Scientist: Which surface of the target does this minibinder cover?

Colleague: A mostly helical face of a winged helix DNA-binding domain-containing protein, where nonpolar side chains lie among charged ones. The structures and outcomes we discuss all come from computation, not from experiment.

Scientist: The target sequence is: MKNPIENLNKIFDSRIRLGIMSAVMVNEGLNFNELKELIEVTDGNLASHLKTLEENEFIKVKKGFIGRKTNTTYSITKTGEKAFRTHLEALEQMIRKLG

The starting binder, 94 residues long, is: DDEEEDEEELKILLHFLHKALRAAFRLLRFFLEFVRKIRKRKKEDDDDDDEEEEKIFRKMFKAIIEFFIALLRILRPLLKFYYEMKEEREEEKQ

Computed backbone of the complex, before any changes:
């Protein structure tokens, strides 16, 4: 295939999904409001992208407590981490082939 | 040939963006360990007055993430454009 860019994972075509994955890659867990603060996005749009990432098993929801209050956080899975690293490595290999 | 010179300039730009991307990723990993140490210290101490310092680090962290995303978002279409230019030149030479 002359243009290998077409083999890249389409999940990472969205600014919002890239933002979510980058944030959870470097933090163990983030709640909805923390993600919204880090990424300029509407509530509905963020929820939709989080659902997409969860459905692809790139992130997981952890339900816990801070004291007696519920606390829901979003964290990267091993599948998501591997997919993100593979994406970055694919870009690197394409650039290395440039010479 | 103007097209061949433009292709070489784009190749140089792609290599530069890649180096910047790697540097940004290394900085993100370094900041991960730093933030984790701050969060751990806050949980183990009594109340502390480091909330203003944490706000500053959080803003810096957000800026680094935004820069990393911007580099990723620029790199893909530039790579696509480069390979399309190269494909067109190969077809013209045939």
């Amino acid at each position: 295939m002359k243009n290998p860019i077409e083999n890249l994972n389409k999940i990472f075509d969205s600014r919002i999904r890239l933002g979510i994955m980058s944030a959870v890659m470097v933090n163990e867990g983030l709640n909805f409001n923390e993600l919204k603060e880090l990424i300029e996005v509407t509530d509905g749009n963020l929820a939709s992208h989080l659902k997409t990432l969860e459905e692809n098993e790139f992130i997981k929801v952890k339900k816990g407590f801070i004291g007696r209050k519920t606390n829901t956080t979003y964290s990267i899975t091993k599948t998501g981490e591997k997919a993100f690293r593979t994406h970055l490595e694919a870009l690197e290999q394409m650039i290395r082939k440039l010479g | 040939d103007d097209e061949e010179e433009d292709e070489e300039e784009l190749k140089i730009l792609l290599h530069f963006l890649h180096k910047a991307l790697r540097a940004a990723f290394r900085l993100l990993r370094f900041f991960l360990e730093f933030v984790r140490k701050i969060r751990k210290r806050k949980k183990e101490d009594d109340d502390d007055d480091d909330e203003e310092e944490e706000k500053i680090f959080r803003k810096m962290f957000k800026a680094i993430i935004e820069f990393f995303i911007a580099l990723l978002r620029i790199l893909r279409p530039l790579l696509k454009f480069y390979y399309e230019m190269k494909e067109e030149r190969e077809e013209e030479k045939q």

Each variant is compared with the reference, the best design so far. What happens with binder Tyr82 to Arg?

Colleague: Tyr82, in the binder's second helix, rests against target Leu98. The variant ranks far worse, and the model cannot place it reliably. A charged side chain is probably a poor substitute for an aromatic ring against leucine.

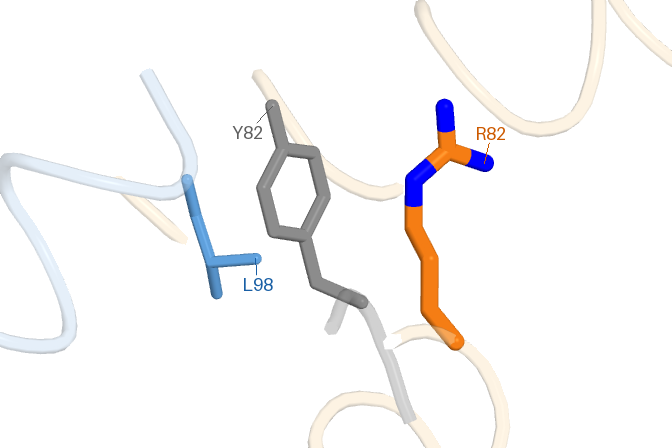
Binder Tyr82 to Arg beside target Leu98, with the old side chain gray, the new one orange and the target blue. The close-ups each come from a single predicted structure, whose polar contacts are dashed; the text follows the consensus of the predictions, so the two can differ.

Scientist: What about Lys11 to Arg, Ile69 to Val and Tyr83 to Phe?

Colleague: Lys11, in the first helix, touches target Leu98 and hydrogen-bonds to its backbone. Ile69 meets target Arg15, Leu18 and Gly19. Tyr83 contacts target Pro4, Met94 and Leu98, and bonds to the Met94 backbone. By the model, this variant is far less likely to bind. No dependable pose emerges, and the loss cannot be assigned to one edit.

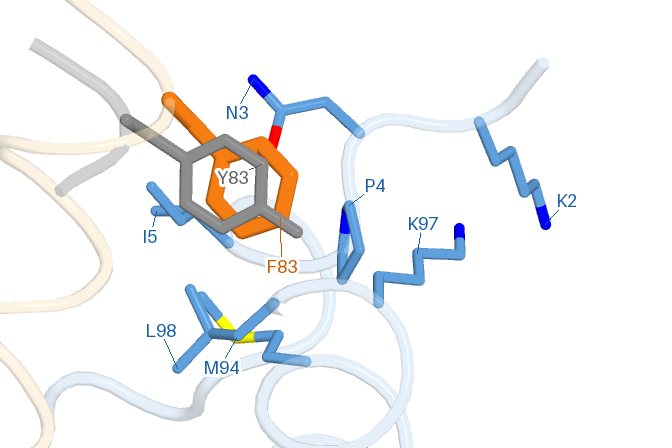
Binder Tyr83 to Phe near target Pro4, Met94 and Leu98.

Scientist: And Phe68 to Tyr, Tyr82 to Arg and Tyr83 to Phe?

Colleague: Phe68 lies against target Phe84 and Leu88, while both tyrosines touch target Leu98. The combination ranks far worse, with its placement uncertain. Tyr82 to Arg is damaging alone and could account for that, so we learn little about its companions.

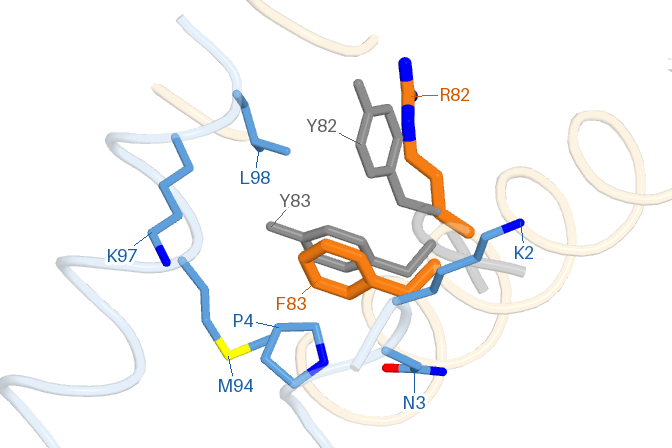
Binder Tyr83 to Phe and Tyr82 to Arg, overlaid on the reference pose near target Met94 and Leu98.

Scientist: Suppose the edits are Lys11 to Val, His15 to Gln and Arg58 to Asn.

Colleague: Lys11 holds target Leu98, His15 touches target Ile95 and bonds to the Gly99 backbone, and Arg58 forms salt bridges with target Glu34 and Glu37. Predicted binding becomes far less likely. There is no trustworthy structure, but valine has no side-chain hydrogen-bond donor and asparagine has no charge, so lost polar contacts are a plausible cause.

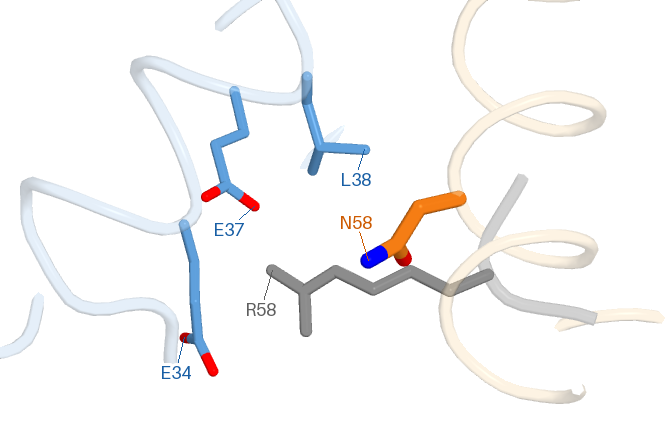
Binder Arg58 to Asn with target Glu34, Glu37 and Leu38.

Scientist: How do His15 to Gly, Phe61 to Met and Tyr83 to Phe fare?

Colleague: His15 and Tyr83 bond to the target backbone near its C-terminus, and Phe61 covers target Val26. The variant ranks worse and has no clear docking position. Glycine removes a side chain and tends to loosen helices, which may contribute.

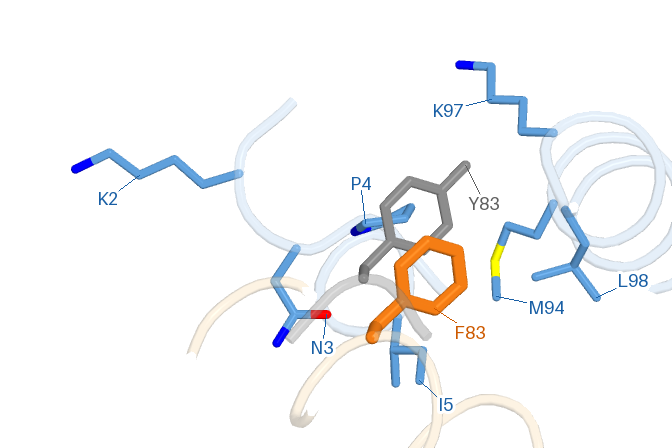
Binder Tyr83 to Phe alongside target Pro4, Met94, Lys97 and Leu98.

Scientist: What of Phe61 to Trp, Glu87 to Ser and Glu90 to Gln?

Colleague: Only Phe61 has a consistent partner, target Val26. This one is less likely to bind, by the model, and its pose is unresolved. The larger ring may fit poorly, although removing the glutamates also alters the binder's charge.

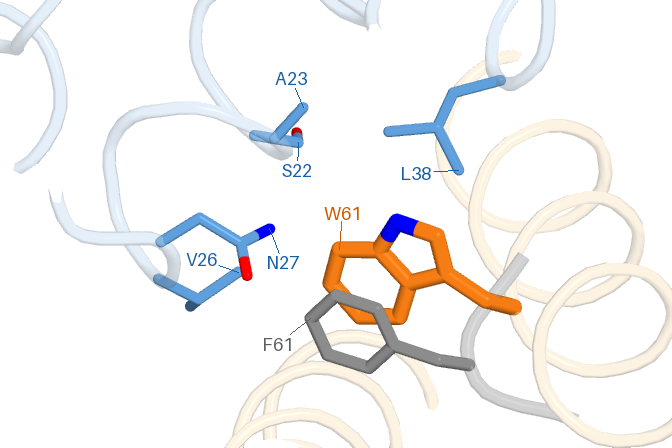
Binder Phe61 to Trp near target Ala23, Val26 and Leu38.

Scientist: And Phe61 to Trp with Lys62 to Gln and Leu75 to Pro?

Colleague: These second-helix residues touch target Val26, Leu38 and Ile95, respectively. The result ranks far worse, without a reliable complex to inspect. Proline is a natural suspect because it interrupts a helix's backbone hydrogen bonds, but its effect is not isolated.

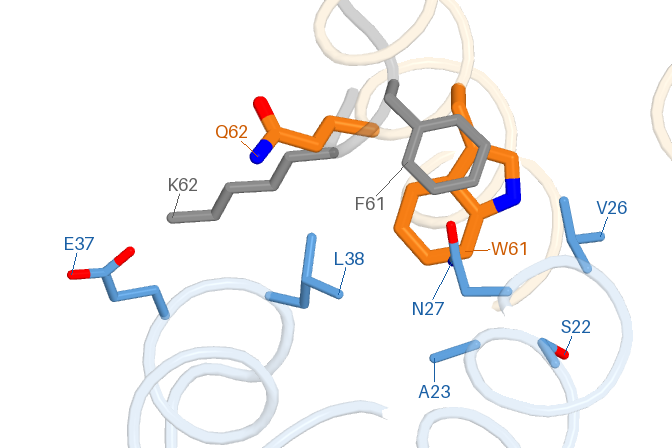
Binder Phe61 to Trp and Lys62 to Gln with target Val26, Glu37 and Leu38.

Scientist: What happens with Ile65 to Leu, Ile69 to Val and Arg73 to Leu?

Colleague: Along the second helix, Ile65 touches target Ser22 and Ala23, Ile69 meets target Arg15, Leu18 and Gly19, and Arg73 lies against target Arg15. The variant ranks far better and becomes the reference. Leu65 keeps the same partners, Val69 gives up target Gly19, and Leu73 reaches target Leu18 as well as Arg15. Replacing a positive charge beside a target arginine with a nonpolar side chain plausibly eases repulsion and improves packing, though the credit belongs to the set.

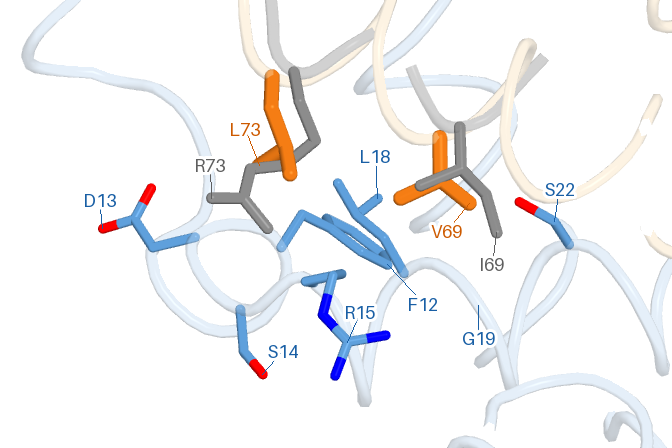
Binder Arg73 to Leu and Ile69 to Val near target Arg15, Leu18 and Gly19.

Scientist: On that background, what does Leu32 to His do?

Colleague: Leu32, in the first helix, touches target Val26 and Asn27, where a helix gives way to a loop. The model finds binding more likely, so the edit is carried forward. His32 keeps both partners and adds hydrogen bonds to the Val26 backbone and to Asn27. Binder Arg36 also gains a salt bridge with target Glu28. Histidine probably suits this edge because it can pack while satisfying polar groups.

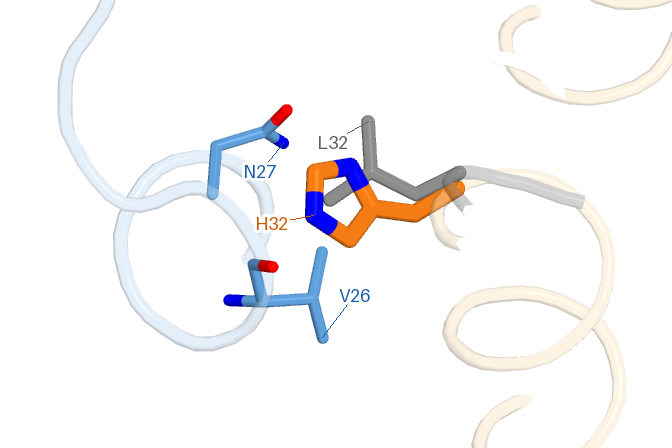
Binder Leu32 to His beside target Val26 and Asn27.

Scientist: How about Lys11 to Met, Glu66 to Phe and Phe68 to Leu?

Colleague: Lys11 contacts target Leu98 and Gly99, retaining its backbone bond. Glu66 grazes target Leu38, and Phe68 now meets target Ser22 and Phe84. The ranking is far worse, and no pose is convincing. Methionine cannot donate lysine's hydrogen bond, which is one possible reason; losing the ring at binder position 68 is another.

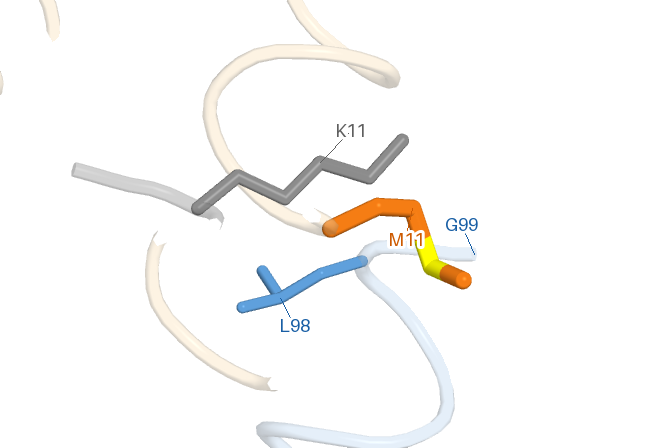
Binder Lys11 to Met, overlaid on the reference pose beside target Leu98 and Gly99.

Scientist: And His15 to Phe, Glu66 to Asn and Phe68 to Asn?

Colleague: His15 touches target Ile95 and bonds to the Gly99 backbone, Glu66 skims target Leu38, and Phe68 contacts target Ser22 and Phe84. This variant ranks worse. Phe15 loses the bond and only brushes Ile95, Asn66 remains marginal, and Asn68 hydrogen-bonds to Ser22. Binder Phe25 shifts from target Val26 to Phe84 and Leu88. The new bond apparently does not make up for what is lost.

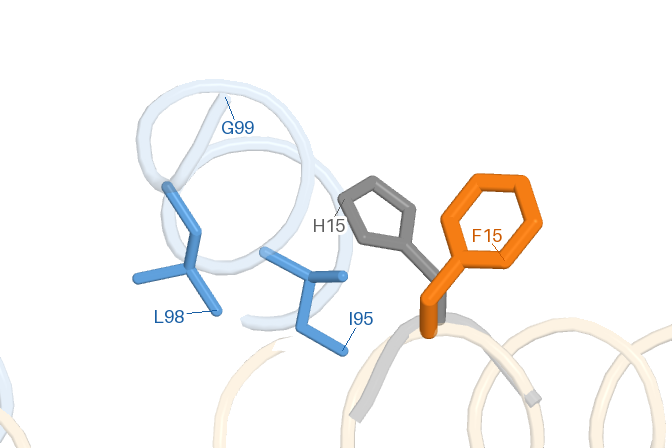
Binder His15 to Phe with target Ile95, Leu98 and Gly99.

Scientist: What follows from His18 to Tyr, Leu79 to Tyr and Lys80 to His?

Colleague: His18 lies on target Glu92 and Ile95, Leu79 on target Ile5, Met94 and Ile95, and Lys80 on target Ile5. The ranking is about the same, so the reference stays. Tyr18 keeps its partners, Tyr79 trades target Ile95 for Leu98, and His80 makes no lasting contact. Binder Lys62 gains a salt bridge with target Glu40, while some packing elsewhere disappears. Gains and losses may cancel.

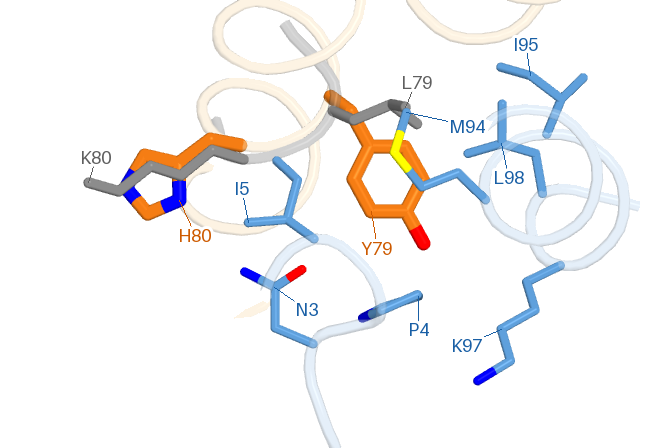
Binder Leu79 to Tyr and Lys80 to His near target Ile5, Met94, Ile95 and Leu98.

Scientist: What does Tyr83 to Phe do alone?

Colleague: In this reference, Tyr83 touches target Pro4 and Met94. The variant is about as likely to bind, by the model, and is not kept. Phe83 settles against target Met94, Lys97 and Leu98, suggesting that the hydroxyl is dispensable here. With Val69 also tolerated, suspicion for their earlier combination falls on Lys11 to Arg, although the backgrounds differ.

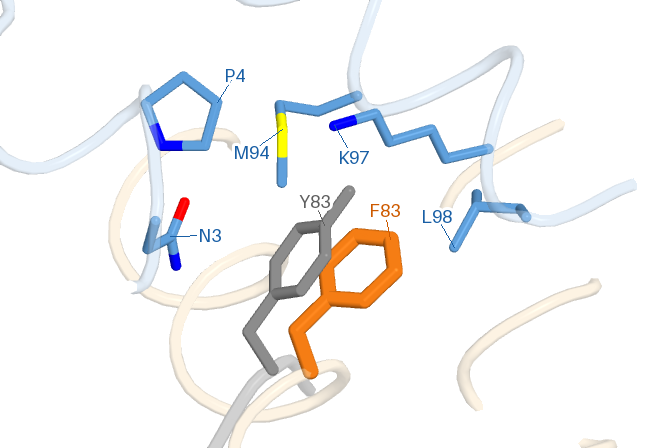
Binder Tyr83 to Phe beside target Pro4, Met94, Lys97 and Leu98.

Scientist: Consider Leu72 to Arg, Leu75 to Ala and Arg76 to Ser.

Colleague: Leu72 sits among target Leu18, Phe84 and Leu88, and Leu75 just reaches target Ile95. Arg76 touches target Ile5 and Leu8 and forms a salt bridge with Asp13. Together the edits rank worse. Arg72 takes over that bridge, touches target Leu18 and bonds to His87, while Ala75 meets target Leu91 and Ser76 retains target Ile5. Putting a charge in a nonpolar patch may cost more than the new contacts return.

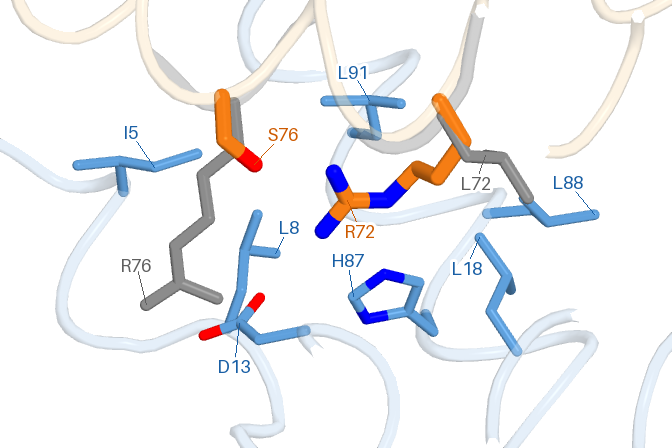
Binder Leu72 to Arg and Arg76 to Ser with target Ile5, Asp13, Leu18 and His87.

Scientist: What about Arg22 to Lys, Glu52 to Gln and Phe68 to Tyr?

Colleague: Arg22 forms a salt bridge with target Glu92, Glu52 has no regular target partner, and Phe68 touches target Ser22 and Phe84. The variant ranks better and becomes the reference. Lys22 hardly reaches Glu92, Gln52 stays out of contact, and Tyr68 keeps only target Ser22. Binder Leu72 also loses target Leu88. These contacts do not explain the gain.

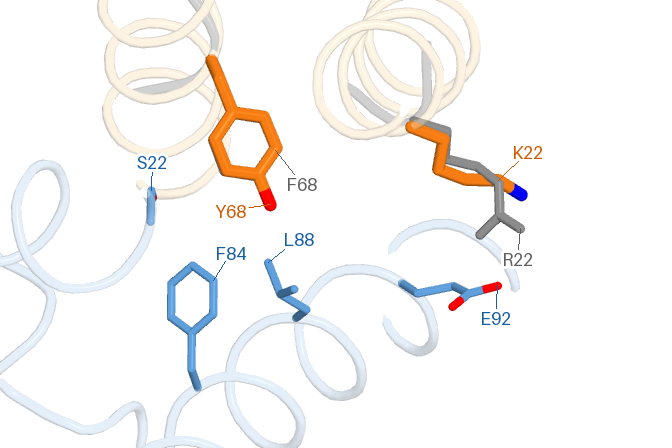
Binder Phe68 to Tyr and Arg22 to Lys near target Ser22, Phe84, Leu88 and Glu92.

Scientist: And His15 to Thr, Lys22 to His and Leu28 to Ile?

Colleague: His15 still contacts target Ile95 and the Gly99 backbone, while Lys22 and Leu28 lightly touch target Glu92 and Val26, respectively. Binding is far less likely, by the model. Thr15 merely grazes target Leu98, His22 remains peripheral, and Ile28 rests on Val26. Binder Arg29 loses target Val26, and binder Lys62 loses its bond to the target Glu37 backbone. Threonine may be too short to replace histidine, though the other edits could contribute.

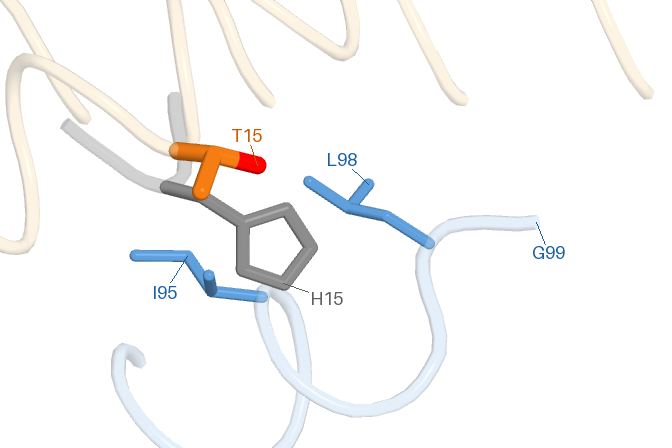
Binder His15 to Thr beside target Ile95, Leu98 and Gly99.

Scientist: Which design is best overall?

Colleague: The one carrying Ile65 to Leu, Ile69 to Val, Arg73 to Leu, Leu32 to His, Arg22 to Lys, Glu52 to Gln and Phe68 to Tyr. It ranks far better than the start, and its interface is confidently predicted. Its sequence is: DDEEEDEEELKILLHFLHKALKAAFRLLRFFHEFVRKIRKRKKEDDDDDDEQEEKIFRKMFKAILEFYVALLLILRPLLKFYYEMKEEREEEKQ

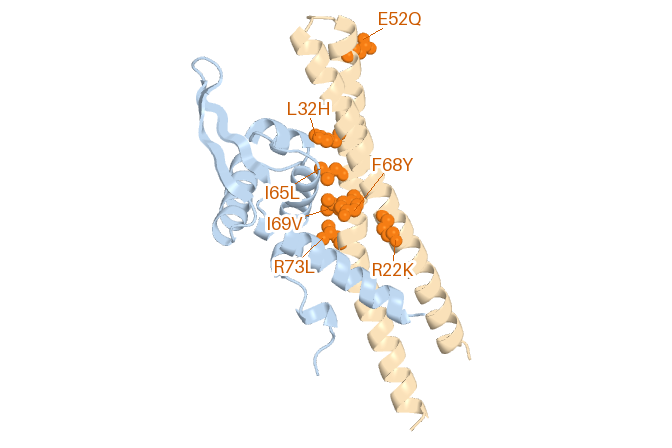
The whole final complex, with the target pale blue, the binder pale orange and side chains that differ from the start as orange spheres.

Scientist: So what does this target want from a binder?

Colleague: The predictions favor a nonpolar stripe on the second helix: binder Leu65, Val69, Leu72 and Leu73 over target Ser22, Arg15, Leu18 and Phe84, flanked by binder Phe61 and an aromatic ring at 68. Target Met94 and Leu98 suit rings at binder 82 and 83, with either tyrosine or phenylalanine at 83.

At the edges they favor polar partners: binder His32 for target Val26 and Asn27, binder Lys11 and His15 for the target's C-terminus, and binder Arg58 and Arg76 for target Glu37 and Asp13.

They disfavor arginine at binder 82. Evidence from combined edits also argues against a charge at binder 72, arginine at 73, proline within the helix, and replacing Lys11, His15 or Phe61.